# Substitutions in a minibinder against ribosome-recycling factor

The target was ribosome-recycling factor from Parascardovia denticolens.

Target sequence: MSVVDEASSQMDKTIETTKENFVGIRTGRANPALFNGLTVDYYGAPTSLKALASIGVADNRTLSVTPFDVTQAGSIEKAIRDSDLGVNPRRDGNVIHVTLPELTEERRKDYVKLAHEIAERGKVAVRNIRRKTKEGIDKATKDGDFGEDEGKRLLTDLDKATKKATEEIDTLLETKEKEILSV

Starting binder: SRNDELKFQMFRKLPRLTRQDPEIQRLFQKVLKRMGKNNPDDPEVMRAIAEIARSQDLEEIKRLLRELERLLQ

Here is the predicted structure of the unmutated complex.
Amino acid sequence: MSVVDEASSQMDKTIETTKENFVGIRTGRANPALFNGLTVDYYGAPTSLKALASIGVADNRTLSVTPFDVTQAGSIEKAIRDSDLGVNPRRDGNVIHVTLPELTEERRKDYVKLAHEIAERGKVAVRNIRRKTKEGIDKATKDGDFGEDEGKRLLTDLDKATKKATEEIDTLLETKEKEILSV
Amino acid sequence: SRNDELKFQMFRKLPRLTRQDPEIQRLFQKVLKRMGKNNPDDPEVMRAIAEIARSQDLEEIKRLLRELERLLQ
């Protein structure tokens, strides 16, 4: 594994952290993933809602939950109502509608600002990895561990990896901004 | 969706069978735990679900539930 391969791996970890930080900006957009941690008592066992129901997006702020076992609709509705999600489900026959709060314009502006801050922190971390890796390549080249041509090649590869990582963070930011502005 | 329709068919059948056979109940609960943690729409998983929905042989259903558990790791 080359020193550039190690740097690229560290940059990938930075990108994953940046993705996780973006998930922390909760816009209230209707997304089935809202229920990922919700369990329902099904015949005496805690069971993930995702295993018990078809979950769809009815509109921007509304999820539809259709239990595979219709006898469980009441239990599922109650579990959603009693959950930490802060939502009030409404049942219509065999379908449970879950409406999310609307995002205010003030909160929208705050979330866009926060998203930009998250992206900048990620890019700073990437640039720090590049800087330390470059220092190591320059020292190894001066010490004779690499020829000058190999050192130059490694620096070129490092710049390519850095550019790729920063562009990916910019893409993640663009995607998150579009989400914030659509709700 | 077609995958959801197959799951509807399985869920219409299995609750009655779990009341008849404690081993089916145990196997189904294991499958349900894994379905919540994984990508349940894999074609091999959906094929096994479709076979469960069509089968009328309790021993075949048990084998299919064990296979489904393995596929869902």

All structures and effects on binding here were computed predictions, not measurements.

## The binder's helices and the target's aromatic residues

The first candidate put methionine in place of the binder's Phe8 and histidine in place of Gln29, which appeared beneficial to predicted binding. Phe8, on helix 1, had rested against the target's Thr66 and Phe68, and the slimmer, flexible methionine kept only Phe68. On helix 2, Gln29 had hydrogen-bonded to the backbone of target Tyr43, whereas histidine lay against Ala45. These contacts did not explain the gain or show which substitution earned it. Both were carried forward in the current lead.

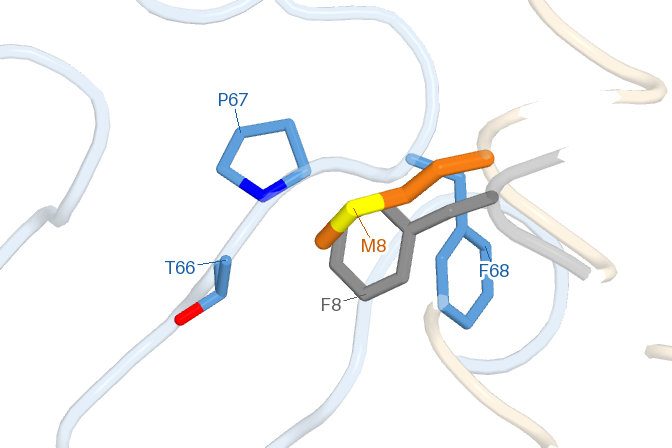
Methionine in place of Phe8 near target Thr66, Pro67 and Phe68, with the old side chain gray, the new one orange and target residues blue. The close-ups each come from a single predicted structure, whose polar contacts are dashed; a bond that most other predictions lack is treated as absent in the text.

With alanine in place of Leu14 on helix 1, the modelled complex seemed more loosely bound than the current lead. Leucine had made no steady target contact, alanine only grazed target Tyr42, and the binder's Gln25 even gained a hydrogen bond to the Tyr43 backbone. The larger leucine may have been bracing the binder's own fold, and it stayed.

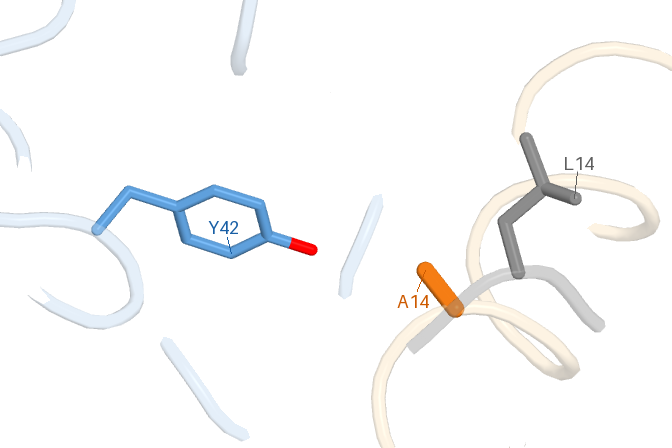
Alanine in place of Leu14, with target Tyr42.

As for glutamate in place of Leu58, that candidate was predicted to bind about as well as the current lead. Neither side chain at this helix 4 position steadily touched the target, which probably explained why the added charge mattered little. It was not kept.

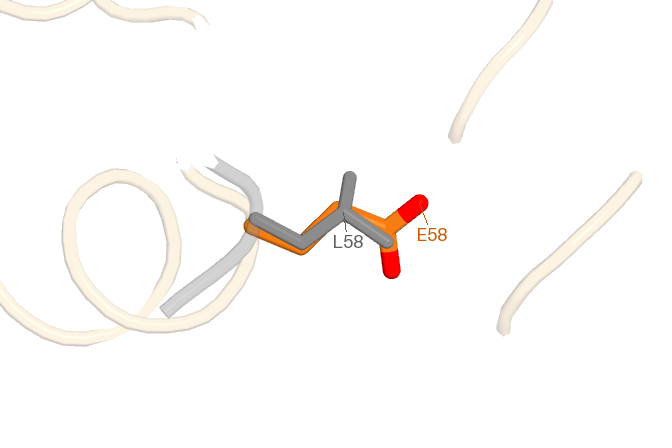
Glutamate in place of Leu58, with no target residue close enough to draw.

The bottom line on asparagine in place of Asp4, histidine in place of Lys7, valine in place of Phe11 and serine in place of Phe28 was much poorer predicted binding. The candidate could not be placed reliably on the target. In the current lead, Asp4 hydrogen-bonded to target Ser54, Asp4 and Lys7 both touched Phe68, and Phe28 leaned on Tyr42. Phe11 reached across the target's Tyr42, Leu52, Phe68 and Asp69. Removing both phenylalanines plausibly cost much of the hydrophobic contact, and the set was dropped.

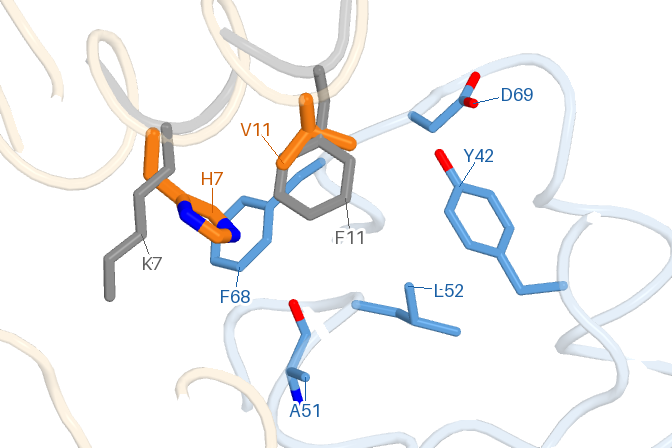
Valine in place of Phe11 and histidine in place of Lys7, overlaid on the earlier pose near target Tyr42, Leu52 and Phe68.

Per the model, alanine in place of both Lys30 and Glu44 probably left recognition of the target intact. These positions, on helices 2 and 3, had no steady target contact before or after, so their charges seemed dispensable for the interface. The current lead was retained.

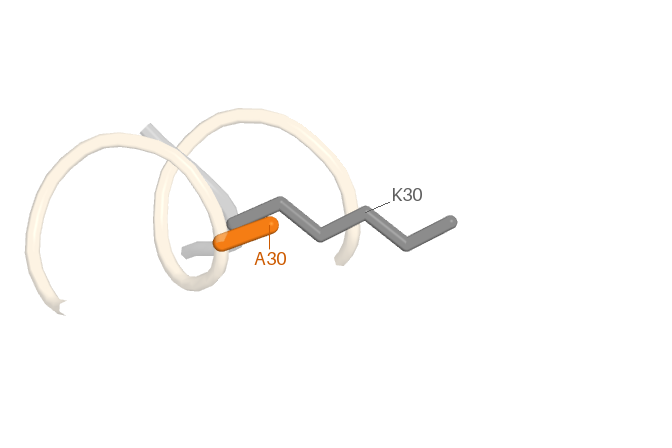
Alanine in place of Lys30, with no target residue near enough to show.

## The surface around target Tyr42 and Leu52

Glutamate in place of Asp4, tyrosine in place of Pro15, glutamine in place of Phe28 and isoleucine in place of Leu32 appeared severely detrimental to predicted binding. No dependable binding arrangement emerged, even though Phe11 remained. The binder's Pro15 had sat against target Tyr43, and Leu32 against Tyr42 and Thr47. Polar glutamine and an isoleucine branching close to the backbone may have spoiled the fit of helix 2 on Tyr42, though the other substitutions could have contributed. None was kept.

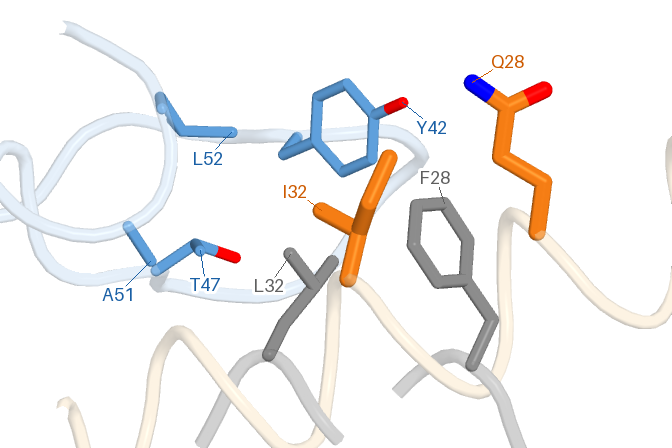
Isoleucine in place of Leu32 and glutamine in place of Phe28, beside target Tyr42, Thr47, Ala51 and Leu52.

With leucine in place of Phe11 and valine in place of Pro15, the computed complex seemed far more loosely bound. Its geometry was too uncertain to read contacts from. Both new residues were hydrophobic, so greasiness alone seemed insufficient. Leucine may have lacked the flat ring's reach between target Tyr42 and Phe68, or valine may have sat badly against Tyr43. The pair was discarded.

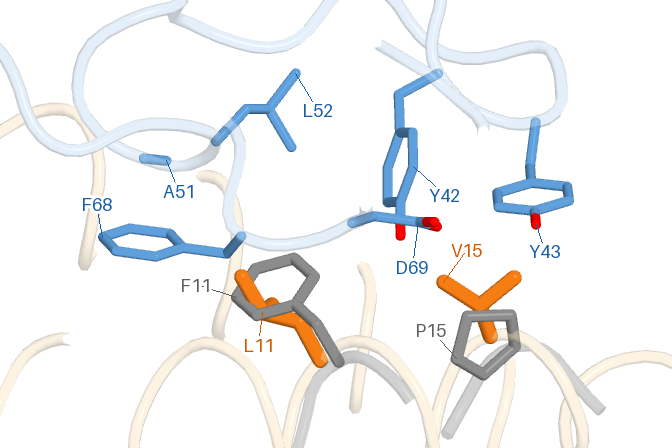
Leucine in place of Phe11 and valine in place of Pro15, superimposed on the earlier pose by target Tyr42, Tyr43 and Phe68.

The next candidate had arginine in place of Lys7, glycine in place of Phe11, leucine in place of Arg19 and leucine in place of Phe28, and was predicted to bind much more loosely. It found no trustworthy position on the target. Arginine preserved the charge beside target Phe68, and the binder's Arg19 had only brushed Tyr43. The likelier trouble was glycine, which removed a central side chain and tends to destabilize helices, perhaps compounded by losing the Phe28 ring. The current lead stood.

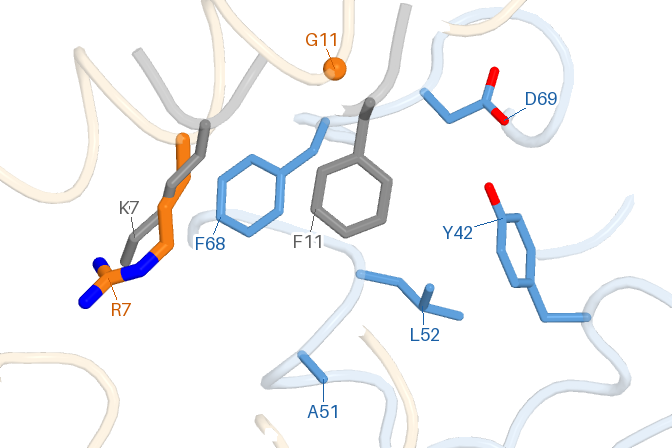
Glycine in place of Phe11 and arginine in place of Lys7, near target Tyr42, Leu52, Phe68 and Asp69.

For phenylalanine in place of Lys7, histidine in place of Phe11, tryptophan in place of Phe28 and isoleucine in place of Leu32, the verdict was far poorer predicted binding. How the chains met was left unresolved. The original residues had together covered the target's Tyr42, Leu52 and Phe68. Histidine offered a smaller, more polar ring there and tryptophan a bulkier one, so supplying aromatics was apparently not enough. These were set aside.

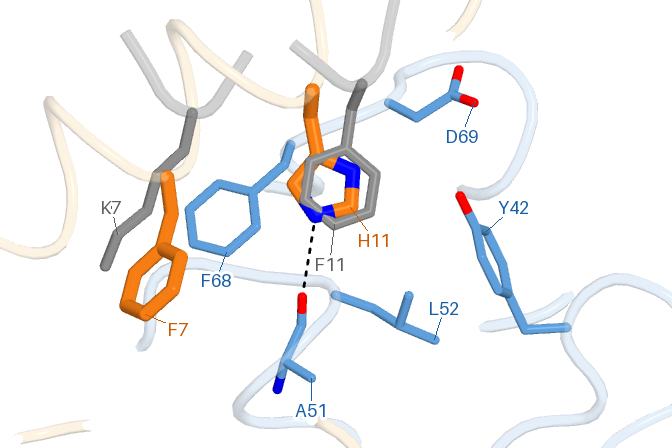
Histidine in place of Phe11 and phenylalanine in place of Lys7, by target Tyr42, Leu52 and Phe68.

According to the model, glutamine in place of Asp4 with tryptophan in place of Phe11 probably impaired recognition severely. No convincing docking was found. Tryptophan may have been too large for the space between target Tyr42, Leu52 and Phe68, while the longer, neutral glutamine may have missed Asp4's hydrogen bond to Ser54. Neither was adopted.

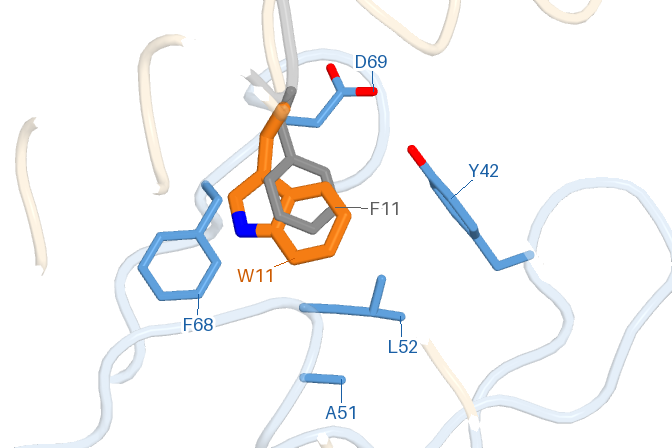
Tryptophan in place of Phe11, among target Tyr42, Ala51, Leu52, Phe68 and Asp69.

Valine in place of Ala48 appeared inconsequential for predicted binding. This helix 3 position had no steady contact with the target in either form. The binder's Asn39 picked up a hydrogen bond to the backbone of target Lys50, without evident benefit, and alanine stayed.

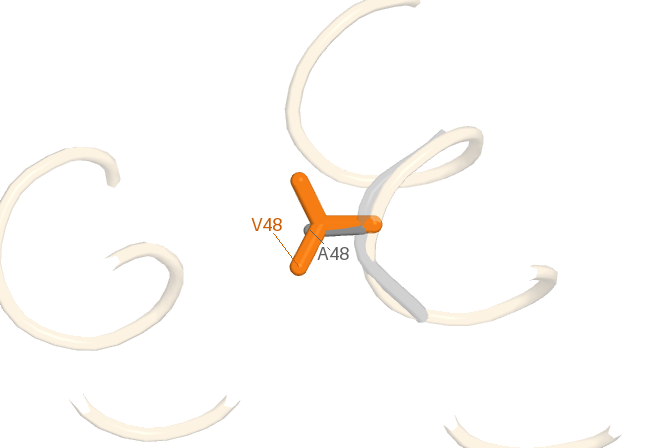
Valine in place of Ala48, too distant from the target for any of its residues to be drawn.

With glycine in place of Asp4, tyrosine in place of Phe28, phenylalanine in place of Leu32 and serine in place of Gly36, the predicted complex seemed much looser. It had no reliable orientation. Glycine removed the side chain that bonded to target Ser54. The other substitutions all enlarged helix 2 residues facing the target, including Gly36, which had skimmed Ser48 and Ala51. Crowding was a plausible cause, and the candidate was dropped.

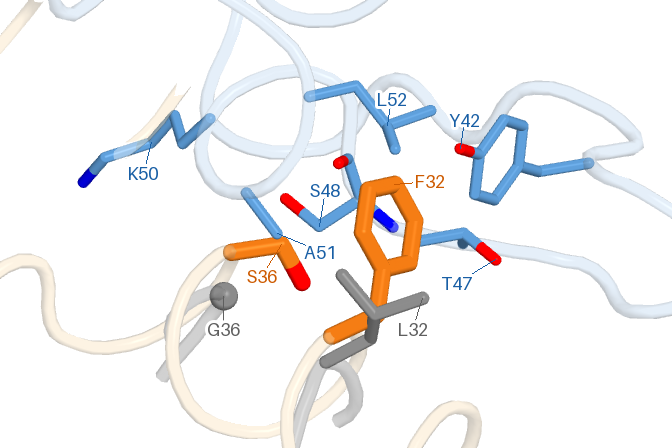
Phenylalanine in place of Leu32 and serine in place of Gly36, laid onto the earlier pose near target Tyr42, Thr47, Ser48 and Ala51.

Regarding glutamate in place of Phe11 with isoleucine in place of Leu32, the binder was expected to hold the target far more loosely. Its placement was again uncertain. In the old arrangement, glutamate would have put a negative charge against hydrophobic residues and near the target's acidic Asp69, while isoleucine would have reshaped the contact with Tyr42. Both original residues were retained.

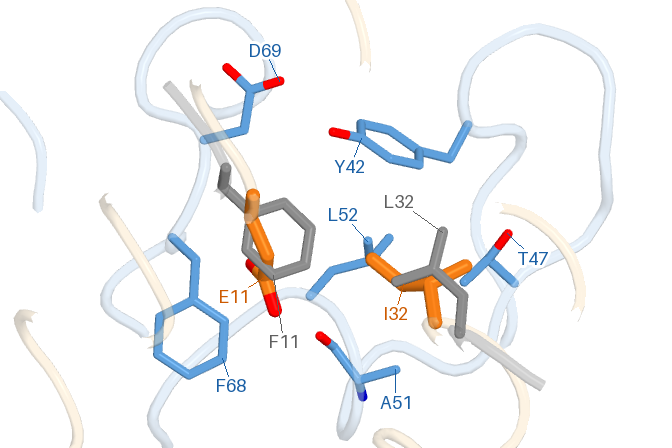
Glutamate in place of Phe11 and isoleucine in place of Leu32, overlaid on the earlier pose by target Tyr42, Leu52, Phe68 and Asp69.

## The edges near target Tyr43 and Ser48

The upshot of isoleucine in place of Asp4 and glutamate in place of Pro15 was poorer predicted binding. Isoleucine touched target Ser54 and Phe68 but could not supply aspartate's hydrogen bond. Glutamate lay against target Tyr43 and hydrogen-bonded to it, and the binder's Asn39 bonded to the Lys50 backbone, but Phe11 lost contact with Asp69. The missing Ser54 bond, or repulsion between glutamate and Asp69, may have outweighed the gains. The pair was not kept.

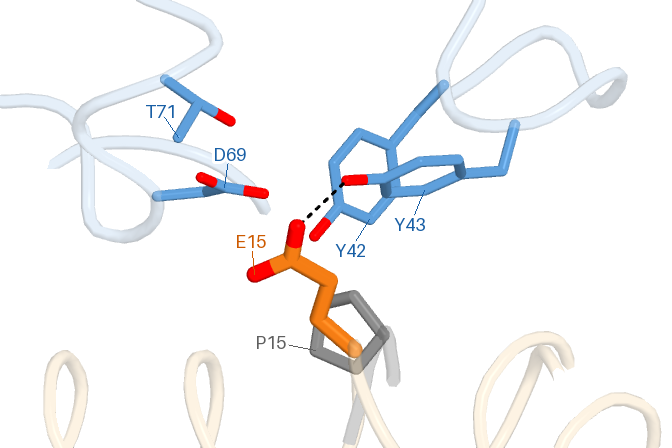
Glutamate in place of Pro15, with target Tyr42, Tyr43, Asp69 and Thr71.

Per the model, serine in place of Gly36, this time alone, probably impaired recognition. Glycine had only just reached target Ser48 and Ala51, while serine hydrogen-bonded to the Ser48 backbone. That bond did not explain the decline, but helix 2 may have needed glycine's small size or backbone freedom here. Glycine stayed.

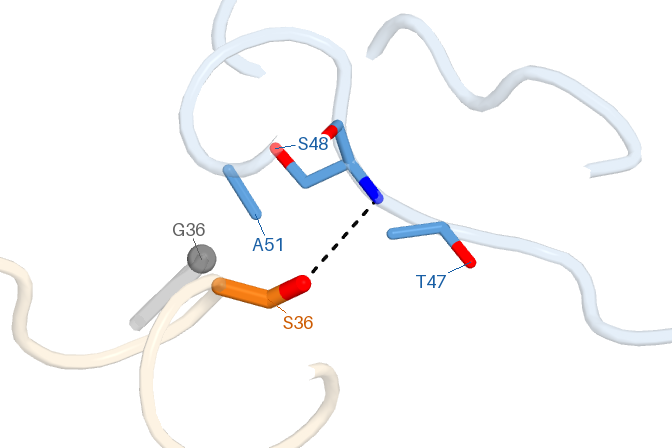
Serine in place of Gly36, next to target Thr47, Ser48 and Ala51.

Arginine in place of Pro15, lysine in place of Gln25, aspartate in place of Asn39 and alanine in place of Pro40 appeared beneficial to predicted binding. Arginine kept the contact with target Tyr43, reached Thr71 and formed a salt bridge with Asp69. Lys25 grazed Tyr43, and Asp39, in a binder loop, formed a salt bridge with target Lys50. Neither position had made steady contact before, and position 40 still made none. The binder's His29 also gained contact with Tyr42, and Leu32 with Leu52. Complementary charges plausibly helped, though no substitution could be credited alone. This became the current lead.

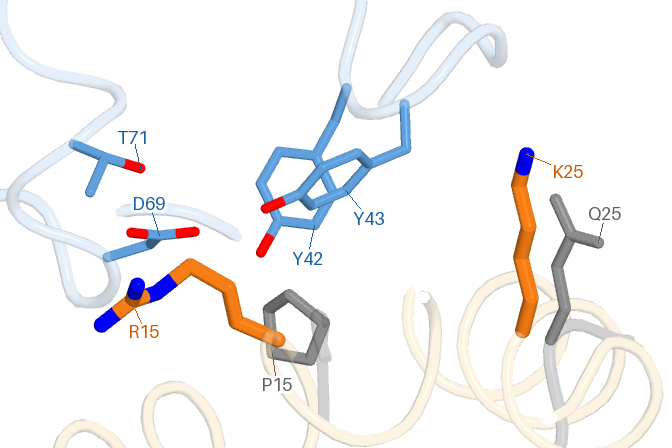
Arginine in place of Pro15 and lysine in place of Gln25, around target Tyr42, Tyr43, Asp69 and Thr71.

With methionine in place of Thr18 on helix 1, the modelled complex seemed more tightly bound than that new lead. The short threonine had made no steady contact, whereas methionine reached target Tyr43. The binder's Lys25 also settled against Tyr43 and hydrogen-bonded to its backbone. Methionine's long, sulfur-bearing side chain suits aromatic rings and probably helped enclose this one. It was kept.

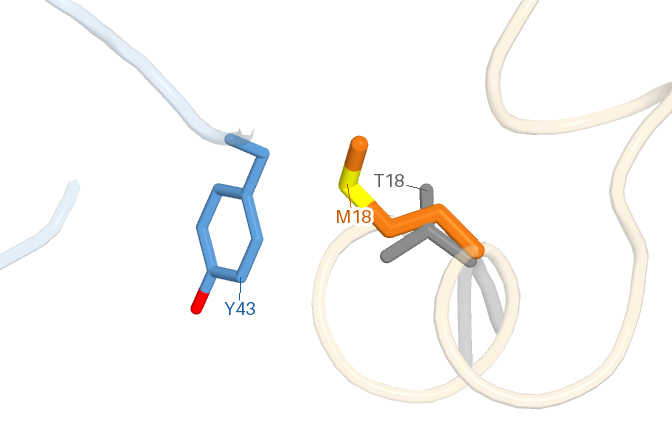
Methionine in place of Thr18, beside target Tyr43.

## What the target asks of a binder

That last candidate was the best overall and was predicted to bind far better than the start, with a confidently modelled interface. It carried Met8, Arg15, Met18, Lys25, His29, Asp39 and Ala40.

Final binder: SRNDELKMQMFRKLRRLMRQDPEIKRLFHKVLKRMGKNDADDPEVMRAIAEIARSQDLEEIKRLLRELERLLQ

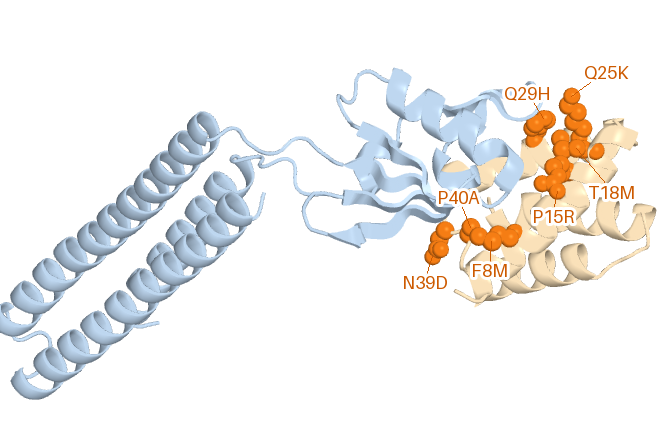
The whole final complex, with the target pale blue, the binder pale orange and side chains differing from the start as orange spheres.

The predictions favored a hydrophobic center, with the binder's Phe11 against target Tyr42, Leu52 and Phe68, Leu32 against Tyr42, Thr47, Ala51 and Leu52, and Met35 on Ala51. Every candidate replacing Phe11, Phe28 or Leu32 fared far worse, although none changed one of them alone.

Around that center, they favored long side chains on target Tyr43, namely Arg15, Met18 and Lys25, with His29 alongside and a positive charge facing Asp69. On the other side, the binder's Asp4, Lys7 and Met8 covered Phe68, with Asp4 hydrogen-bonding to Ser54. The salt bridge from Asp39 to target Lys50 was not among the final contacts, so its value was less certain.

The predictions argued against trimming Leu14, putting serine at Gly36 and, more tentatively, placing acidic residues near target Asp69. Substitutions at binder positions 30, 44, 48 and 58 made little difference, and an extra hydrogen bond was no guarantee of better predicted binding.